# Editing a nanobody against a lipocalin-like protein

The target is a lipocalin-like domain-containing protein from Cytophagales.

Target sequence: MKRTFNTPLHYLASLLLLLSMFTYACGSKEGKVEGVNMLYGTESKMWKTRREEDASGDKVKQSSEQKQEELRFFANGQYVMTSPTESVNGKYTFDQAAKKITLTPDNGNTANTFDVVTLTDDRLTLRSPSGAELQLEAE

Starting nanobody, numbered sequentially like the target: EVQLVESGGGLVQAGGSLRLFCAASGFTVSRFSIAWLRQAPGKRREWVALINTLGSTYYADSVKDRFTISRDNAKNTVSLQMNSLKPEDTAIYFCARLMMLIDDLWGQGTQVTVSS

This is the structural model for those sequences.
């Protein structure tokens, strides 16, 4: 006995065409997140602000003092932030699977958790809970 | 020693207004970005408002057009004017000093309670 209707083939061909049309929709903007050793290099690495964006993605203007702020990560889990007038020490943890970093100042009791959007040997982008982004560059 | 102290919290009816103050000691407030944050019981801390070193201001969508952050350099304070308050604004409000968007100093907080 032989099947004589090919109506399903017409619908299947139409579905395949629709699915193939969606394959062109993506331009990936997601940054690469390498291993935690990119934060500190061999023993420590210093990072400076390249650009800050607010939650809407608009550039936040940096003062001349803010351009002198530095963030240093150490292999031993410590960080130091400095400016011309201040120095703050703390500890960090990096959750590679979740792509999150948590910074806890030594003189405070509140942890600050950021999404790690990009981490390479010379780029680090952090997104705060507010949606603001801090785009850092290695020195 | 550096310190932030919040004040001005209290009980207020919905639709009312309240002004919070953040007093800094041991550092000059205008040299840092200063944020207001809030935490309701059982909820995560959330960002409310920020004033940067250049005086530019930024707000969370939930408070935009109702809250105003400002800085008084002569008194070394930051304030938060809160208008059209809603029960959802009930929280402990904290001011925080930021460096590179990282909170490095917090006050003890001030309670704001908005009744229906």
């Amino acid at each position: 006995m032989k099947r004589t209707f090919n109506t399903p083939l017409h619908y299947l061909a139409s579905l395949l065409l629709l699915l193939s049309m969606f394959t062109y929709a993506c331009g990936s903007k997601e940054g690469k997140v390498e291993g935690v050793n990119m934060l500190y290099g061999t023993e420590s690495k210093m990072w400076k602000t390249r650009r800050e964006e607010d939650a809407s993605g608009d550039k936040v203007k940096q003062s001349s003092e803010q351009k002198q702020e530095e963030l240093r990560f150490f292999a031993n889990g410590q960080y130091v932030m400095t400016s011309p007038t201040e120095s703050v020490n703390g500890k960090y943890t990096f959750d590679q699977a979740a792509k999150k970093i948590t910074l806890t100042p030594d003189n405070g009791n509140t942890a600050n958790t950021f999404d790690v959007v990009t981490l390479t040997d010379d780029r680090l982008t952090l997104r705060s809970p507010s949606g603001a982004e801090l785009q850092l560059e290695a020195e | 020693e550096v310190q932030l102290v919040e004040s001005g919290g209290g009980l207020v009816q919905a639709g009312g207004s309240l002004r919070l103050f953040c007093a800094a000691s041991g550092f000059t407030v205008s040299r840092f970005s200063i944020a207001w944050l809030r935490q309701a019981p059982g909820k995560r801390r959330e960002w409310v408002a920020l004033i940067n070193t250049l005086g530019s201001t930024y707000y969370a969508d939930s408070v935009k057009d109702r809250f105003t952050i400002s800085r008084d350099n002569a008194k070394n304070t930051v304030s938060l004017q809160m208008n059209s308050l809603k029960p959802e604004d009930t929280a402990i409000y904290f001011c925080a000093r930021l460096m590179m968007l990282i909170d490095d100093l917090w006050g003890q907080g001030t309670q704001v309670t908005v009744s229906s």

All structures and effects on binding described here come from computed models of the complex, not from measurement.

## Trial 1: I102->V

The edit I102->V in the binder's CDR3 is predicted to diminish binding. Valine keeps isoleucine's hydrophobic contacts with target M81, L103 and F114 and adds N112, so the local contacts offer little explanation. Farther away, binder T53 loses its hydrogen bond to target Q66. The starting design remains the current lead.

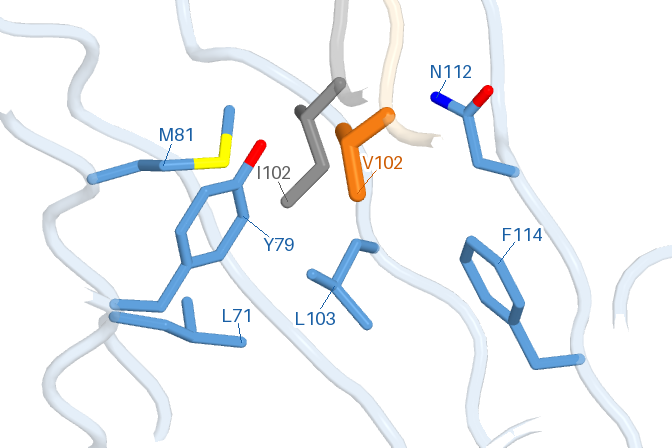
I102->V, with the old side chain gray, the new one orange, and target residues including M81, L103 and F114 blue. Here and below, any dashes link polar atoms that lie close in one sampled model; only those that persist from model to model count as bonds in the text.

## Trial 2: Y58->N

Y58->N in CDR2 leaves predicted binding about the same. Tyrosine rests against target D54, whereas asparagine only grazes target A55, suggesting that the ring contributes little. The edit is not kept.

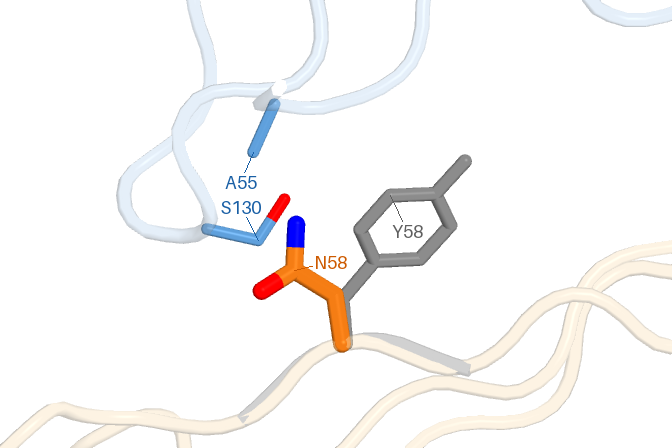
Y58->N near target A55 and S130, with the old binder laid onto the new pose.

## Trial 3: S56->R, Y58->N and I102->V

Together, S56->R, Y58->N and I102->V are predicted to boost binding. In CDR2, where serine has no steady partner, R56 forms a salt bridge with target D54 and a hydrogen bond to the target's K59 backbone. Binder N58 bonds to the backbone of target S130, and V102 lies against target M81, N112 and F114.

Neither Y58->N nor I102->V helps alone, which points to the arginine or to the combination. All three edits enter the current lead.

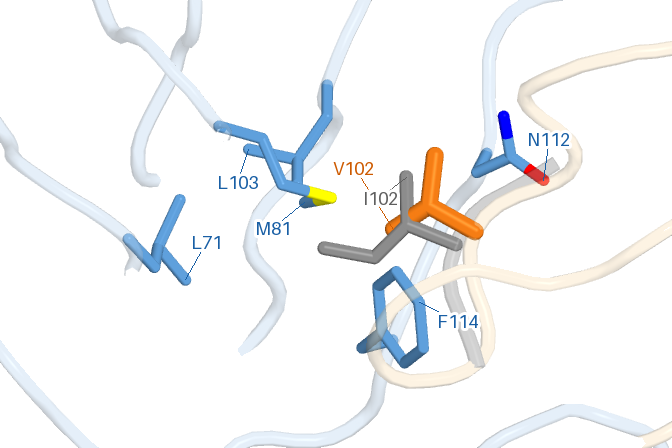
I102->V among target M81, N112 and F114.

## Trial 4: N52->L

The calculation strongly disfavors N52->L in CDR2, and it is dropped. Both side chains touch target V60, but binder R31 loses its contacts with target S63 and S64. Replacing a small polar amide with leucine may disturb how the neighboring loops sit.

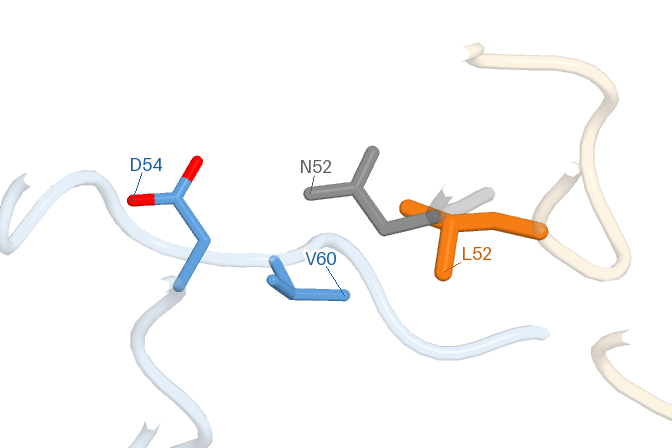
N52->L beside target D54 and V60.

## Trial 5: F32->Y, L54->F and R56->K

With F32->Y, L54->F and R56->K, the design scores level with the current lead, which stays. In CDR1, Y32 trades contact with target E65 for a hydrogen bond to E86. In CDR2, F54 lies along target K61 to S63 instead of V60, and K56 pairs with target D54 and D58. These gains may be offset by binder R31 losing its hold on target S63 and S64.

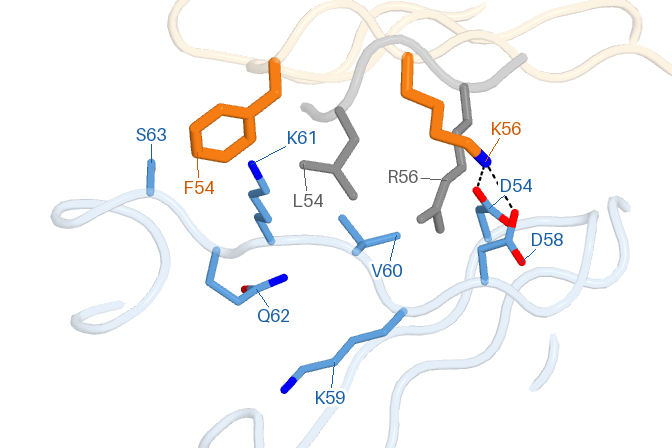
L54->F and R56->K with target D54, D58 and K61 to S63.

## Trial 6: M100->I

M100->I in CDR3 is predicted to destabilize the complex greatly and is discarded. Isoleucine retains methionine's contacts with target E69, E70, L71, M81 and L134, though not K48. However, the pose shifts, and binder R31, R56 and N58 lose hydrogen bonds. Flexible methionine probably fits where a side chain branched near the backbone cannot settle without moving the binder.

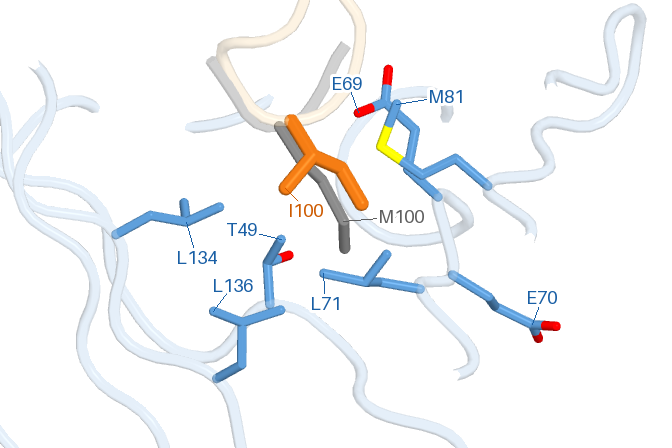
M100->I among target E69, L71, M81 and L134.

## Trial 7: D104->H

D104->H in CDR3 is computed to be favorable. Aspartate only skims target E86 and V88, while histidine hydrogen-bonds to the first and leans on the second. Removing a negative charge beside a glutamate likely helps too. H104 joins the current lead.

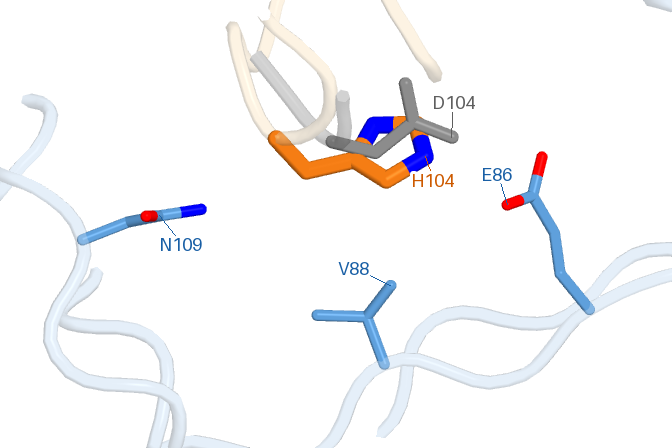
D104->H next to target E86 and V88.

## Trial 8: S33->G, L54->F and L101->E

The set S33->G, L54->F and L101->E scores far below the current lead and is not kept. Binder position 33 makes scant contact either way, and F54 loses leucine's contact with target V60. In CDR3, E101 gains hydrogen bonds to target S128 and S130, but brings a negative charge against target F114 and close to E52. That is a plausible cost, though no edit is isolated.

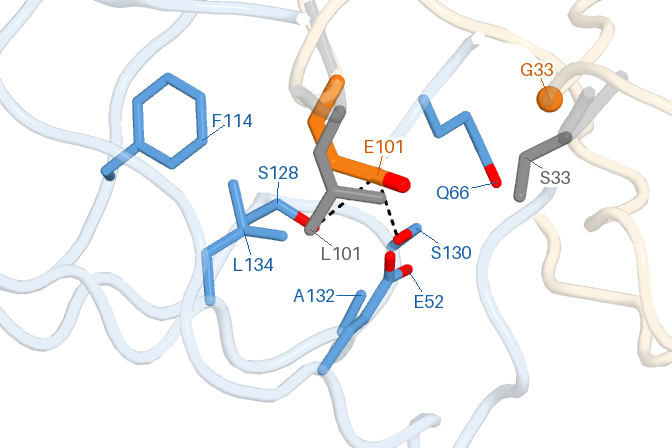
L101->E and S33->G with target E52, Q66, F114 and S128.

## Trial 9: V102->I

The reversal V102->I is computed to be neutral. Both residues meet target M81 and F114, with isoleucine reaching L103 in place of N112. Its advantage in trial 1 therefore seems to depend on the surrounding sequence. Valine stays.

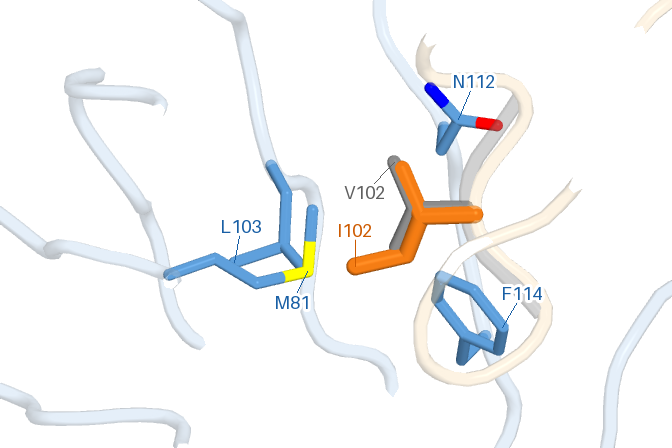
V102->I among target M81, L103, N112 and F114.

## Trial 10: H104->R

H104->R is predicted to stabilize the complex. Arginine preserves the contact with target V88 and turns the hydrogen bond to target E86 into a salt bridge. Its long, reliably positive side chain probably suits this acidic site better than mostly neutral histidine. Nearby, binder M100, L101 and D103 gain contacts with target L136, E133 and N112, respectively. R104 is carried forward.

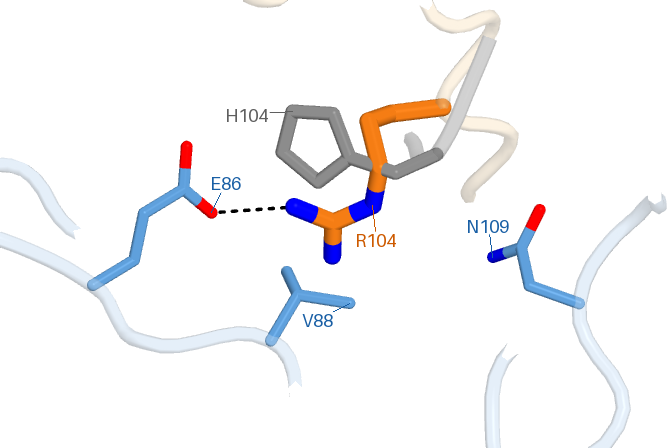
H104->R next to target E86 and V88.

## Trial 11: R31->I, T53->N and L54->Y

Combining R31->I, T53->N and L54->Y is predicted to diminish binding sharply. In CDR1, I31 keeps a backbone hydrogen bond to target S63 but cannot reproduce arginine's bond to S64 or salt bridge with E65. Binder N53 switches from target K61 to Q66, and Y54 from target V60 to K61. Losing the arginine may be the main cost, but the edits are not separated. None is kept.

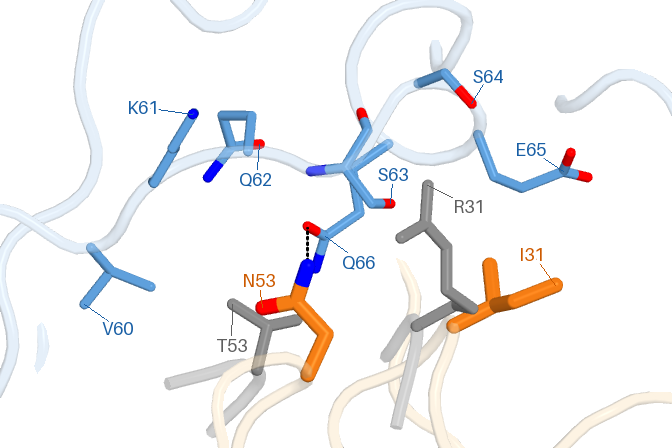
R31->I and T53->N along target V60 to Q66.

## Trial 12: L50->Q, R56->E and L105->Y

L50->Q, R56->E and L105->Y are heavily disfavored as a group, so the current lead stands. Binder E56 replaces the salt bridge to target D54 with a close approach of like charges. In CDR3, Y105 leans on target N109 instead of T110, while binder position 50 remains marginal. Repulsion probably contributes, although the other edits may share the blame.

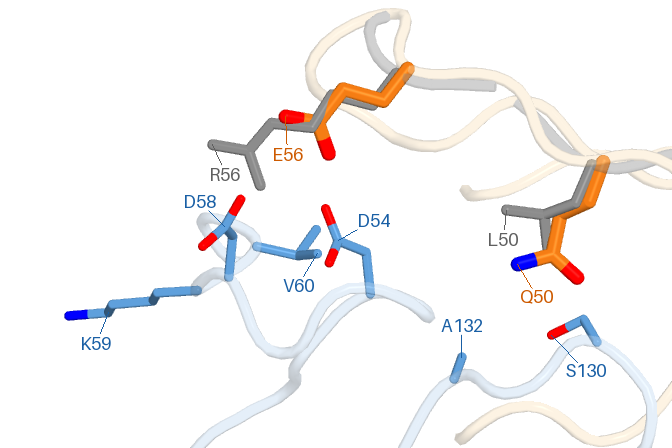
R56->E and L50->Q with target D54, K59, S130 and A132.

## Trial 13: R56->S

Reverting with R56->S makes little difference to predicted binding. Serine gives up the salt bridge to target D54 and the bond to target K59, so the contacts do not explain the tie. Arginine is retained, but it appears dispensable in this background, a caution against crediting it alone for trial 3.

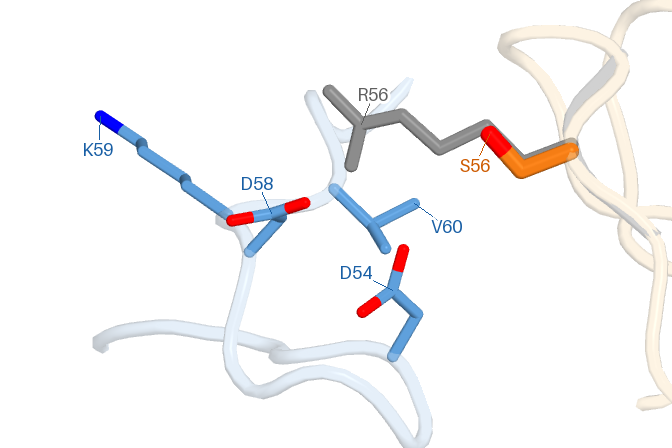
R56->S near target D54 and K59.

## Trial 14: N52->Q, R97->H and L101->V

The combination N52->Q, R97->H and L101->V is computed to be highly unfavorable and is set aside. Binder Q52 still touches target V60. In CDR3, H97 loses arginine's salt bridge with target E86, and the shorter V101 no longer reaches target A132 or E133. Either loss could matter, as could altering N52.

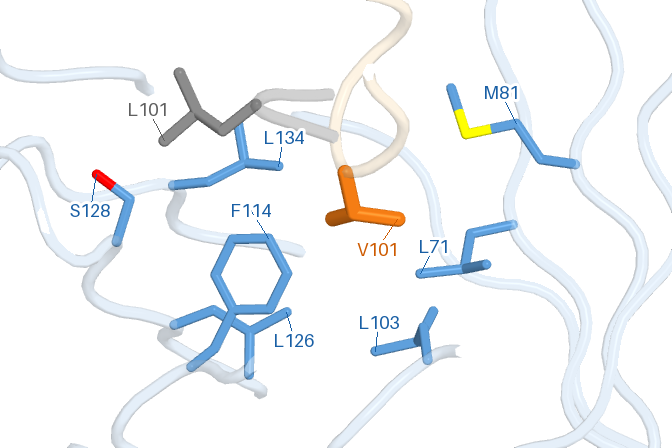
L101->V with target F114, S128 and L134.

## Trial 15: F32->K, L54->D and R104->S

A design carrying F32->K, L54->D and R104->S scores far below the current lead and is rejected. Binder K32 gains salt bridges with target E65 and E86, and D54 leaves target V60 to bond with the K61 backbone. Meanwhile, binder S104 loses target V88 and keeps only a hydrogen bond to E86. The new ion pairs apparently cannot make up for what is lost.

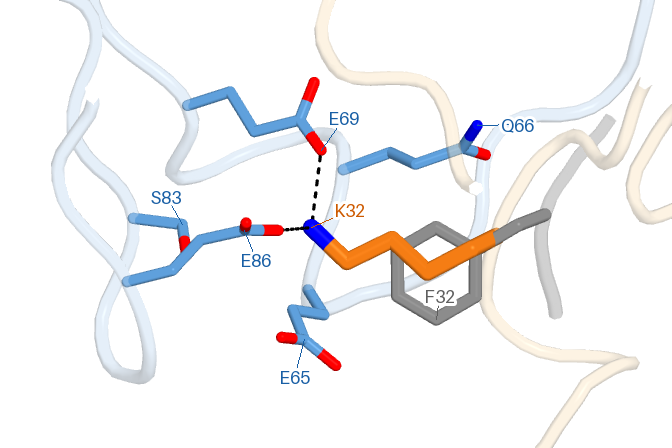
F32->K with target E65 and E86.

## Trial 16: R31->F, S33->Q and L50->N

R31->F, S33->Q and L50->N are predicted to destabilize the complex severely and are not adopted. Binder F31 merely brushes target Q66, abandoning arginine's network with S63, S64 and E65. Binder Q33 gains a hydrogen bond to target E52, and N50 stays peripheral. As in trial 11, the loss of R31 is a likely but unproven cause.

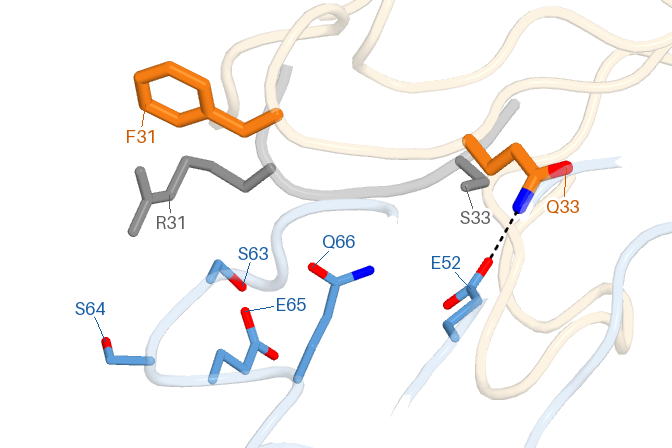
R31->F and S33->Q with target E52 and S63 to Q66.

## Trial 17: F32->A, R56->H and L105->S

The calculation strongly disfavors F32->A, R56->H and L105->S together, leaving the current lead unchanged. Binder A32 loses contact with target E65, and H56 holds target D54 by only a hydrogen bond. Binder S105 loses both the contact with target T110 and a backbone bond to N109. Since position 56 tolerates serine, shrinking F32 and L105 is the likelier cause.

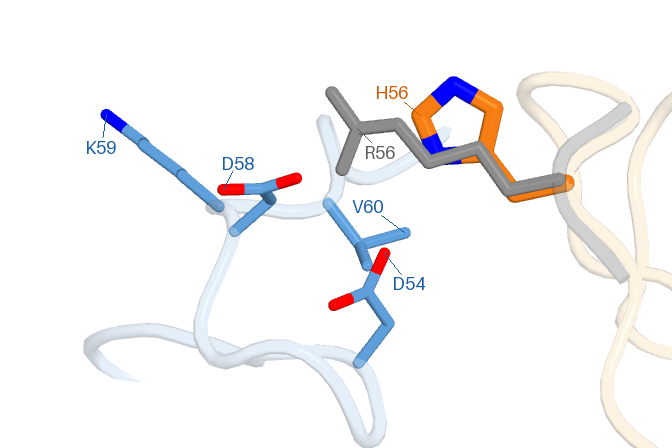
R56->H near target D54 and K59.

## The final design

The best design comes from trial 10 and scores far above the start, with a confidently predicted interface. Its net edits are S56->R, Y58->N, I102->V and D104->R.

Final sequence: EVQLVESGGGLVQAGGSLRLFCAASGFTVSRFSIAWLRQAPGKRREWVALINTLGRTNYADSVKDRFTISRDNAKNTVSLQMNSLKPEDTAIYFCARLMMLVDRLWGQGTQVTVSS

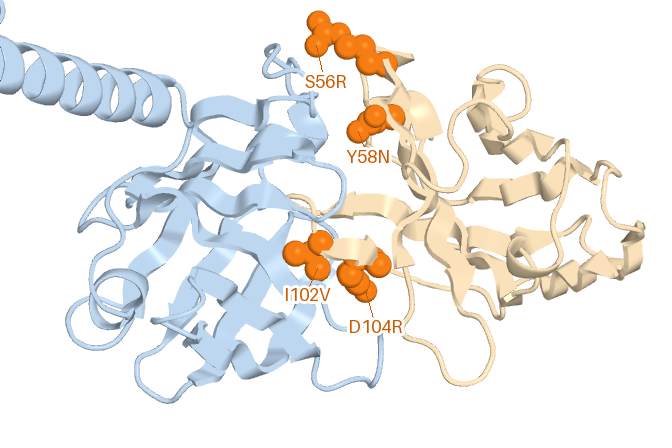
The final complex, with the target pale blue, the binder pale orange and side chains that differ from the start as orange spheres.

## What this target wants from a binder

The predictions favor a hydrophobic CDR3 stretch, M99 to V102, over target L71, M81, F114 and L134. Methionine is strongly preferred to isoleucine at binder position 100, leucine appears suitable at 101, and 102 accepts valine or isoleucine in the improved background.

Around this core, the models favor positive side chains facing the target's glutamates. The clearest case is binder position 104, opposite target E86, where arginine scores above histidine and histidine above aspartate. Support for binder R31 facing target E65, binder R97 facing target E86, and bulky residues at 32 and 105 comes only from grouped edits. In CDR2, asparagine is favored over leucine at 52, while 56 and 58 are more permissive.

The predictions argue against M100->I and N52->L and, less directly, against acidic side chains near target E52 or D54. An extra salt bridge is no guarantee of better predicted binding, especially when established contacts are lost along the way.